Side chain replacements in a nanobody against an Azospirillum Ner domain

The starting design was a 116-residue nanobody, set against a mostly helical face of the Ner winged helix-turn-helix DNA-binding domain-containing protein from Azospirillum. All structures and binding outcomes here came from computer prediction, and none was measured.

Target: MAKPVVPLDPADRRDWVISALRRKGSSMRQIAFQIGVCPQAVAQALHLPSARIEAALAEKLELAVQDLFPERYRADGTRLCRTRLPDRKAA

Starting design: EVKLVESGGGLVQPGGSLRLSCAASGSIYPLDEMGWYRQTPGKQRDLVADITLRGYIYYGDSVKGRFTISRDNTKNTVYLQMNSLKPEDTAVYYCYGRDYWLNEYWGQGTQVTVSS

Computed backbone of the complex, before any changes:
Amino acid sequence: MAKPVVPLDPADRRDWVISALRRKGSSMRQIAFQIGVCPQAVAQALHLPSARIEAALAEKLELAVQDLFPERYRADGTRLCRTRLPDRKAA
Amino acid sequence: EVKLVESGGGLVQPGGSLRLSCAASGSIYPLDEMGWYRQTPGKQRDLVADITLRGYIYYGDSVKGRFTISRDNTKNTVYLQMNSLKPEDTAVYYCYGRDYWLNEYWGQGTQVTVSS
Repeated sequence: MAKPVVPLDPADRRDWVISALRRKGSSMRQIAFQIGVCPQAVAQALHLPSARIEAALAEKLELAVQDLFPERYRADGTRLCRTRLPDRKAA
Repeated sequence: EVKLVESGGGLVQPGGSLRLSCAASGSIYPLDEMGWYRQTPGKQRDLVADITLRGYIYYGDSVKGRFTISRDNTKNTVYLQMNSLKPEDTAVYYCYGRDYWLNEYWGQGTQVTVSS
């Protein structure tokens, strides 16, 4: 089964993920219920990085997390913190 | 209130073509997603094709290569061009729509019958 091309633009990806979840018999609300968060938090994970929600979405869609959020992960699945400054030792 | 109005169904011979249309009324904005499902008696609705506002398209495996979905965002209308129709394509076809706030809308359905 060929890997799908997931949009990188957040608005396009939101619509793509909603459609893809429905094809799997699921929904943003069902993911939220499964992991104990509100549906808004699941929708927000498409814009603001959230490792737990990203993993839940990828698992349901049967994708590697790096295929679903390629700007947030290395190709080997190691997570990048692109929206945060790197931690540095306290002076 | 959003309403979906389908047209274009009917009876056709195997190998023939039909074009379905579905217009969404009651919304100022185009729907974020529109598509088509079909259902035979005793079975769940199956996704035939969908298209997002920005043009991302999906086809079910059984129709890929034969059906083409498109939309006209200025008319808030989705189309399904069905070519090389087979008896297995006989079903009630439902228009589907979803807005930004995740409200879902369904048409009343239109019968497509493919029979010799």

With each chain numbered sequentially, the binder's three CDR loops and some framework residues lay along the target helix carrying Asp12, Arg14, Asp15, Ile18, Ser19, Arg22 and Arg23. Every replacement below was in the binder, and the starting design served as the first lead.

The first variant combined Glu33 to Leu with Tyr56 to His. Glu33 had a hydrogen bond to the target's Ser19 and a salt bridge to Arg22, while Tyr56 rested on Pro7 and Asp12. Predicted affinity was lower than the current lead's. No reliable pose emerged, so new contacts could not be read, but leucine can form neither of the glutamate's polar bonds.

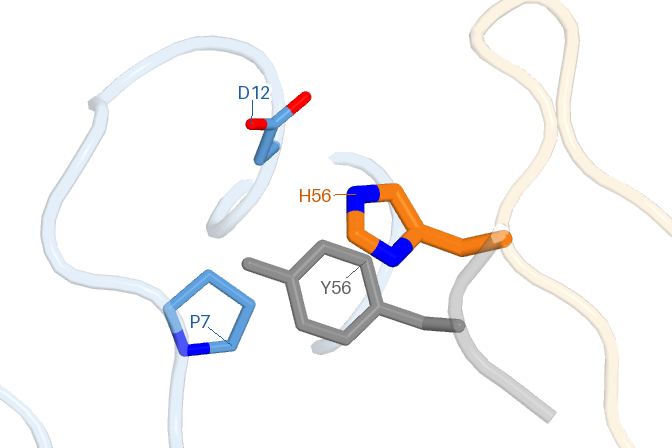
Tyr56 to His beside target Pro7 and Asp12, with the old side chain gray, the new one orange and target residues blue. Dashes in these pictures mark polar contacts in a single prediction; the text counts only contacts that most of the models share.

Next came Asp50 to Gly and Tyr58 to Asn. Asp50 also bonded to the target's Ser19 and Arg22, and Tyr58 lay against Arg23. This pair was likely a setback in the prediction. The binder could not be placed with confidence, perhaps because it had lost both a charge partner and a broad ring for those arginines.

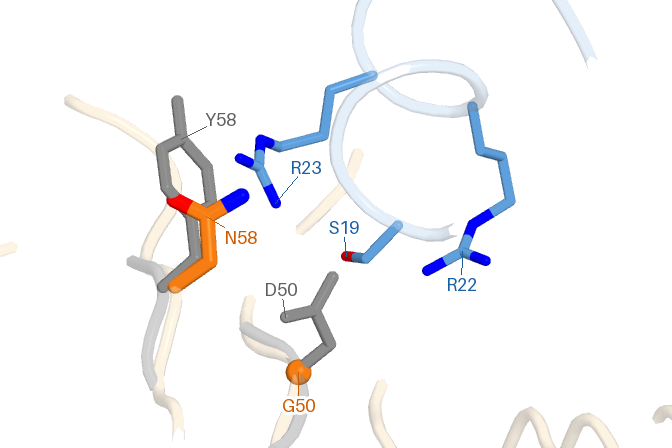
Asp50 to Gly and Tyr58 to Asn, overlaid on the earlier pose near target Ser19, Arg22 and Arg23.

Tyr58 to Lys was then paired with Leu102 to Lys, changing the residues that touched the target's Arg23 and Ile18, respectively. This produced looser predicted binding than the current lead. The pose was uncertain, though positive charges plausibly suited neither an arginine nor a hydrophobic neighbor.

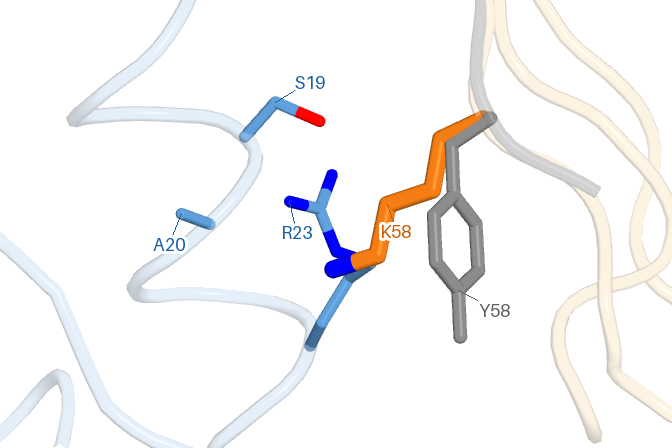
Tyr58 to Lys, overlaid on the earlier pose near target Ser19, Ala20 and Arg23.

Another variant carried Thr52 to Asn and Tyr100 to Gln. Thr52 sat against the target's Asp15, and Tyr100 lay on Arg14 with a backbone hydrogen bond to it. Modelled affinity moved downward, with no dependable pose. Glutamine could in principle keep a backbone bond, so the missing ring or the altered shape at position 52 seemed likelier causes.

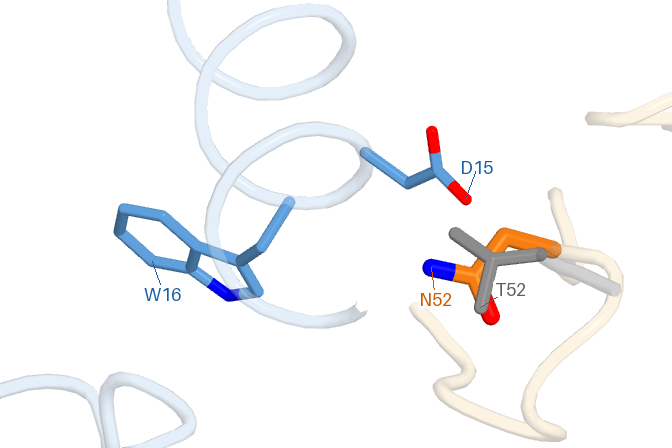
Thr52 to Asn beside target Asp15 and Trp16.

Glu33 to Tyr, Arg54 to Asp and Leu102 to Pro came together. Glu33 held the target's Ser19 and Arg22, Arg54 formed salt bridges with Asp9 and Asp12, and Leu102 touched Ile18. Predicted binding was diminished, and the placement was unresolved. Possible causes included the lost salt bridges, an acid facing two acids, and a proline constraining CDR3.

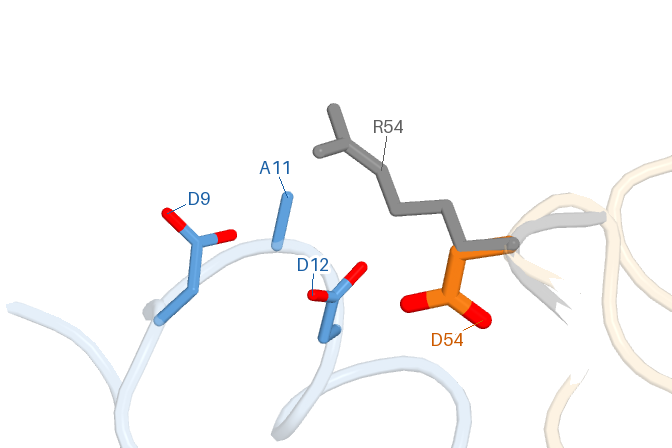
Arg54 to Asp, overlaid on the earlier pose near target Asp9, Ala11 and Asp12.

Thr52 to Val and Tyr100 to Met revisited the binder's contacts with target Asp15 and Arg14. Their computed effect was to weaken binding, leaving no trustworthy pose. Valine keeps threonine's shape without its hydroxyl, and methionine lacks a flat ring to lay against arginine, so either could have mattered.

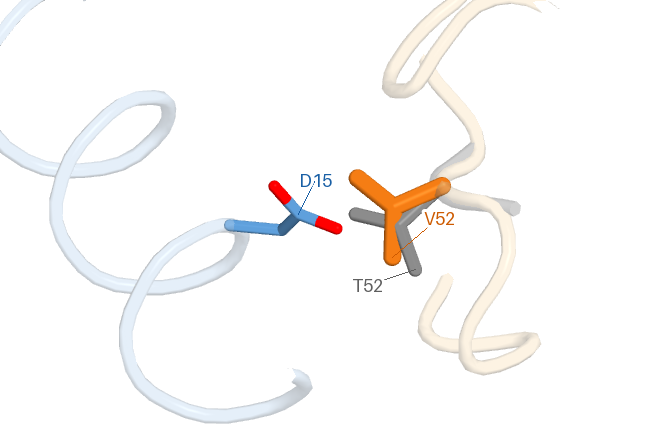
Thr52 to Val, overlaid on the earlier pose near target Asp15.

The next variant had Asp32 to Asn, Tyr100 to Lys and Leu102 to Phe. Asp32 sat against the like-charged target Asp15, Tyr100 against Arg14 and Leu102 against Ile18. Affinity was predicted to be lower, and no convincing complex formed. Any relief from neutralizing Asp32 may have been outweighed by lysine beside Arg14 or the bulk of phenylalanine.

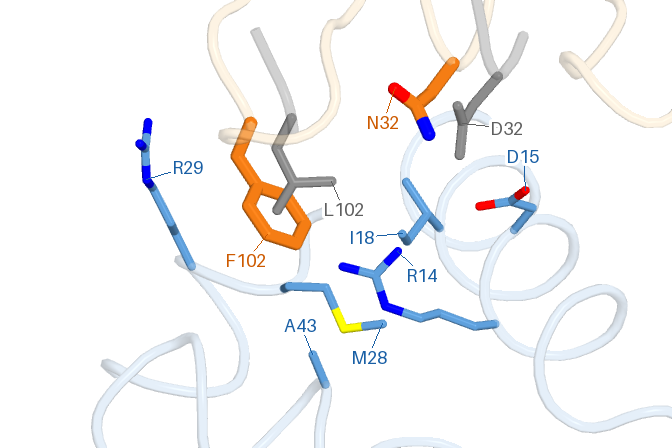
Leu102 to Phe and Asp32 to Asn among target Arg14, Asp15, Ile18, Met28, Arg29 and Ala43.

Glu33 to Lys, Asp50 to Gly and Tyr56 to Ile changed both acids bonded to the target's Ser19 and Arg22, plus the ring on Pro7 and Asp12. The model rated this a setback and gave no firm pose. Swapping two negative charges for one positive probably made the surface inhospitable to Arg22.

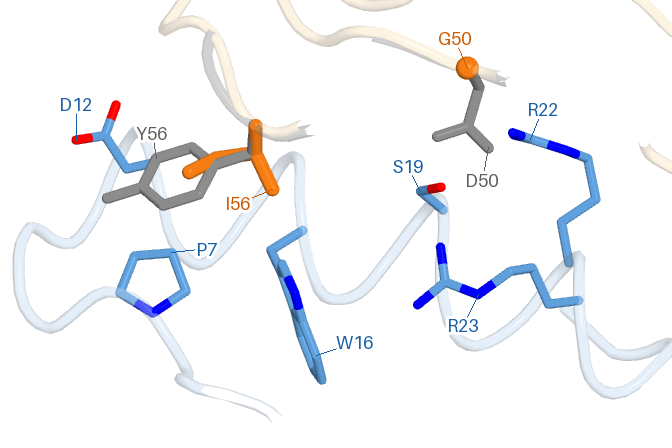
Tyr56 to Ile and Asp50 to Gly, overlaid on the earlier pose near target Pro7, Asp12, Ser19 and Arg22.

Asp32 to Tyr was tried with Tyr96 to Trp. Asp32 neighbored the target's Asp15, while Tyr96 leaned on Arg22 and hydrogen bonded to it. Binding was computed to be looser than in the current lead. With the pose in doubt, crowding by larger rings and the loss of Tyr96's hydroxyl remained guesses.

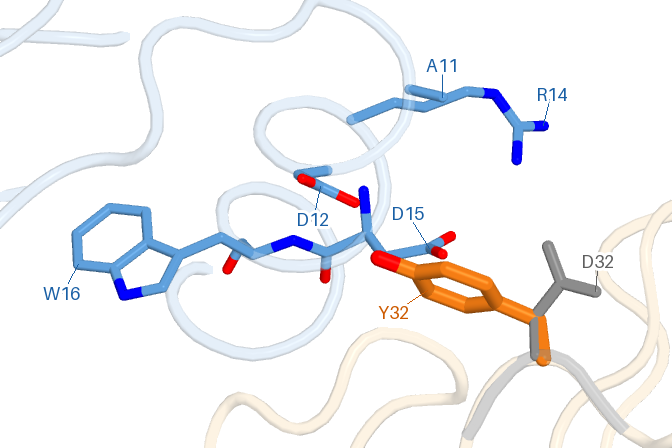
Asp32 to Tyr, overlaid on the earlier pose near target Asp12, Arg14 and Asp15.

Asp32 to Tyr appeared again, now with Asp50 to Ala and Tyr58 to Trp. The old residues met the target at Asp15, at Ser19 and Arg22, and at Arg23, respectively. Predicted affinity moved downward, without a settled pose. Removing two acids from a binder facing several arginines may have contributed.

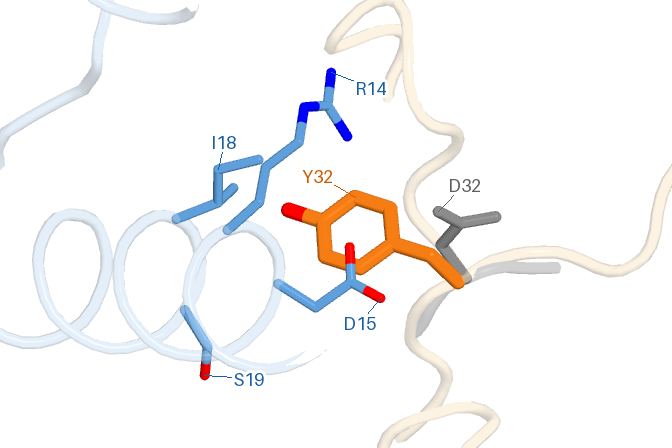
Asp32 to Tyr, overlaid on the earlier pose near target Arg14, Asp15, Ile18 and Ser19.

Pro30 to Ser, Leu53 to Tyr and Asp99 to Gly altered three residues with no steady target contact. Predicted binding was enhanced, and this variant became the current lead. Tyr53 only grazed the target's Asp15 and the other two still made no lasting contact, but the pose shifted. The binder's Asp32 left Asp15 for a salt bridge with Arg14, Glu33 lost its bond to Ser19 and settled against Ile18, and Leu47 came to rest on Arg22. Changed loop flexibility may have allowed this better charge pairing, though no single replacement could be credited.

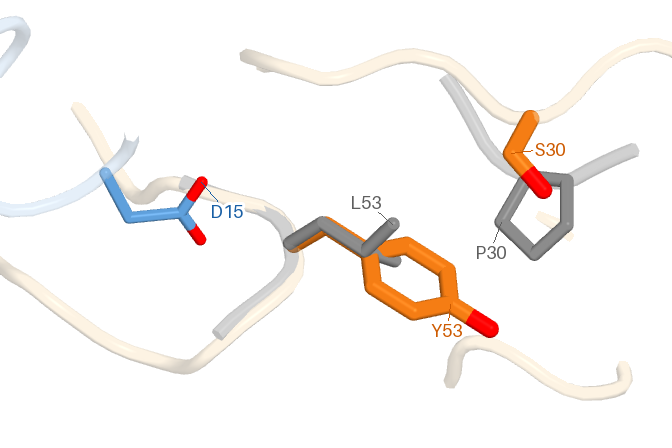
Leu53 to Tyr and Pro30 to Ser, with the old binder overlaid on the new pose and target Asp15 drawn.

On that lead came Thr52 to Val, Gly55 to Ala and Tyr58 to Phe. Thr52 now hydrogen bonded to the target's Asp15 and touched Ile18, Gly55 brushed Asp15, and Tyr58 lay on Arg22 and Arg23. These were predicted to weaken binding greatly, and no reliable pose remained. Valine cannot make threonine's hydrogen bond, making it a reasonable suspect, although Tyr58 lost a hydroxyl too.

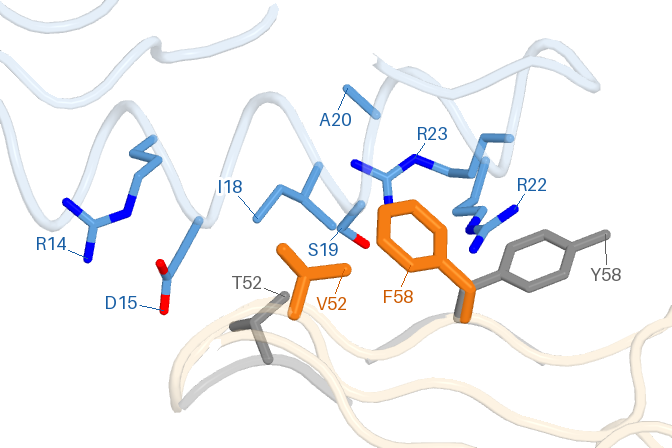
Tyr58 to Phe and Thr52 to Val, overlaid on the earlier pose near target Asp15, Ile18, Arg22 and Arg23.

Gly55 to Leu was combined with Ile57 to Pro. Gly55 skimmed the target's Asp15, and the backbone of Ile57 hydrogen bonded to Ser19. Modelled affinity was far lower than the current lead's, and the placement was uncertain. Proline has no amide hydrogen and restricts the backbone, so it may have broken that bond or distorted CDR2.

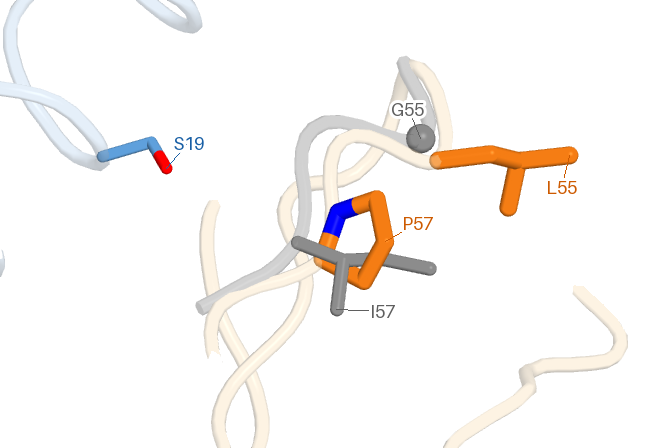
Ile57 to Pro and Gly55 to Leu, overlaid on the earlier pose near target Ser19.

Tyr53 to Leu restored the original residue at a light contact with target Asp15, while Trp101 to Leu changed a ring resting on Gln40 and Gln44. The prediction made this a major setback, with no credible pose. Leucine probably could not cover the glutamines as tryptophan did, but the reversion may also have undone the shift in pose.

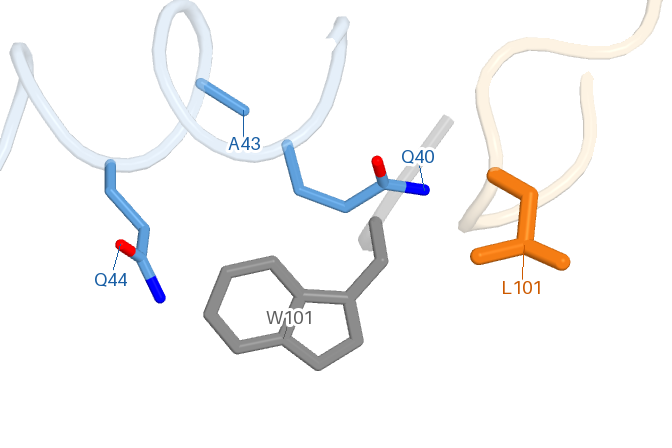
Trp101 to Leu beside target Gln40, Ala43 and Gln44.

Gly55 to Leu was next paired with Leu102 to Met. Gly55 brushed the target's Asp15, and Leu102 nestled among Met28, Arg29, Pro39 and Ala43, with a backbone hydrogen bond to Arg29. This produced tighter predicted binding and became the current lead. Leu55 still only skimmed Asp15, while Met102 kept the backbone bond and lay against Met28, Pro39, Gln40 and Ala43. The binder's Arg54 gained a salt bridge to Asp9 and Trp101 a backbone bond to Gln40, while Tyr100 lost a bond to His47 and Arg98 traded an unfavorable neighbor, Arg22, for another, Arg14. Flexible methionine may have fitted this patch better, though it was not tested alone. Since Leu55 was tolerated here, proline was the likelier culprit in its earlier pairing.

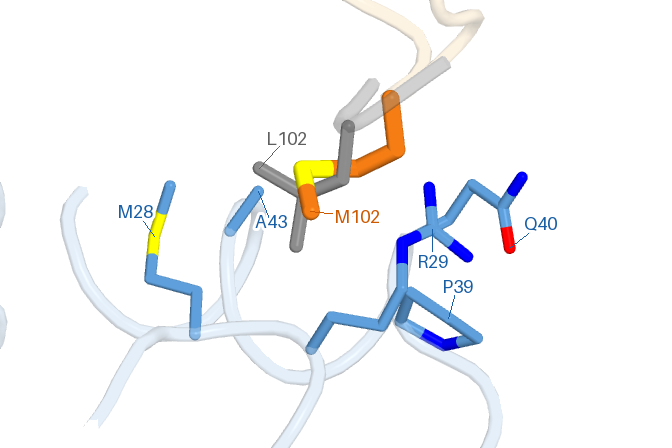
Leu102 to Met among target Met28, Arg29, Pro39, Gln40 and Ala43.

Tyr29 to Phe and Arg98 to Thr followed. Tyr29 had no steady target contact, and Arg98 sat near the like-charged target Arg14. Predicted affinity moved upward, and both replacements were kept. Neither new residue touched the target consistently, but the binder's Tyr96 gained a hydrogen bond to Arg22 and Tyr100 a backbone bond to Arg14, while Arg54 lost its bridge to Asp9. Relief of charge repulsion was a plausible reason, although a contribution from Phe29 could not be excluded.

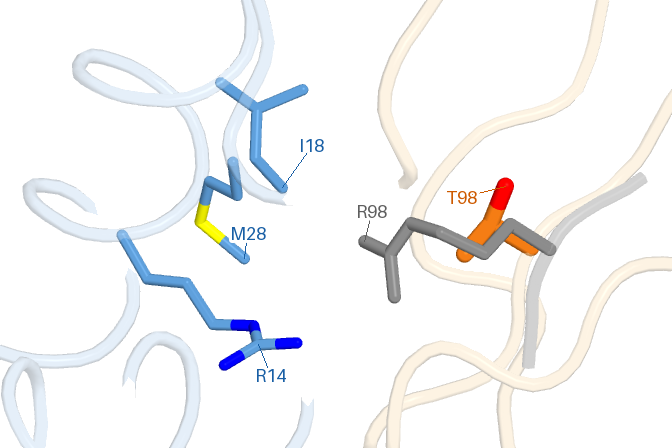
Arg98 to Thr near target Arg14, Ile18 and Met28.

That variant was the best overall, carrying Phe29, Ser30, Tyr53, Leu55, Thr98, Gly99 and Met102. It was predicted to bind far better than the start, with moderate confidence in its interface.

Final design: EVKLVESGGGLVQPGGSLRLSCAASGSIFSLDEMGWYRQTPGKQRDLVADITYRLYIYYGDSVKGRFTISRDNTKNTVYLQMNSLKPEDTAVYYCYGTGYWMNEYWGQGTQVTVSS

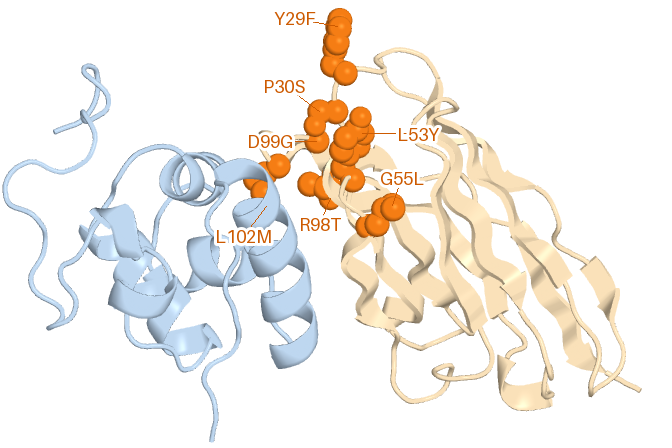
The final complex, with the target pale blue, the binder pale orange and side chains that differ from the start as orange spheres.

For this target, the predictions favored acids and tyrosines facing its arginines. The binder's Asp32, Glu33 and Glu104 paired with target Arg14, Arg22 and Arg29, respectively. Tyr37 and Tyr96 hydrogen bonded to Arg22, Tyr58 covered Arg22 and Arg23, and Tyr100 lay on Arg14. The target's Asp12 and Asp15 suited hydrogen bonding partners, supplied by the binder's Thr52 and Tyr56 and the backbone at positions 53 and 54. In CDR3, the predictions favored a large ring at 101 against target Gln40 and Gln44, and a flexible hydrophobic side chain at 102 against Met28, Pro39 and Ala43.

They disfavored positive charge near the target's arginines, proline at binder position 57, and removing the hydroxyl at 52 or the contacting aromatic rings. Replacements always came in groups, so these preferences remained inferences, and most of those carried forward were at positions with little or no direct target contact.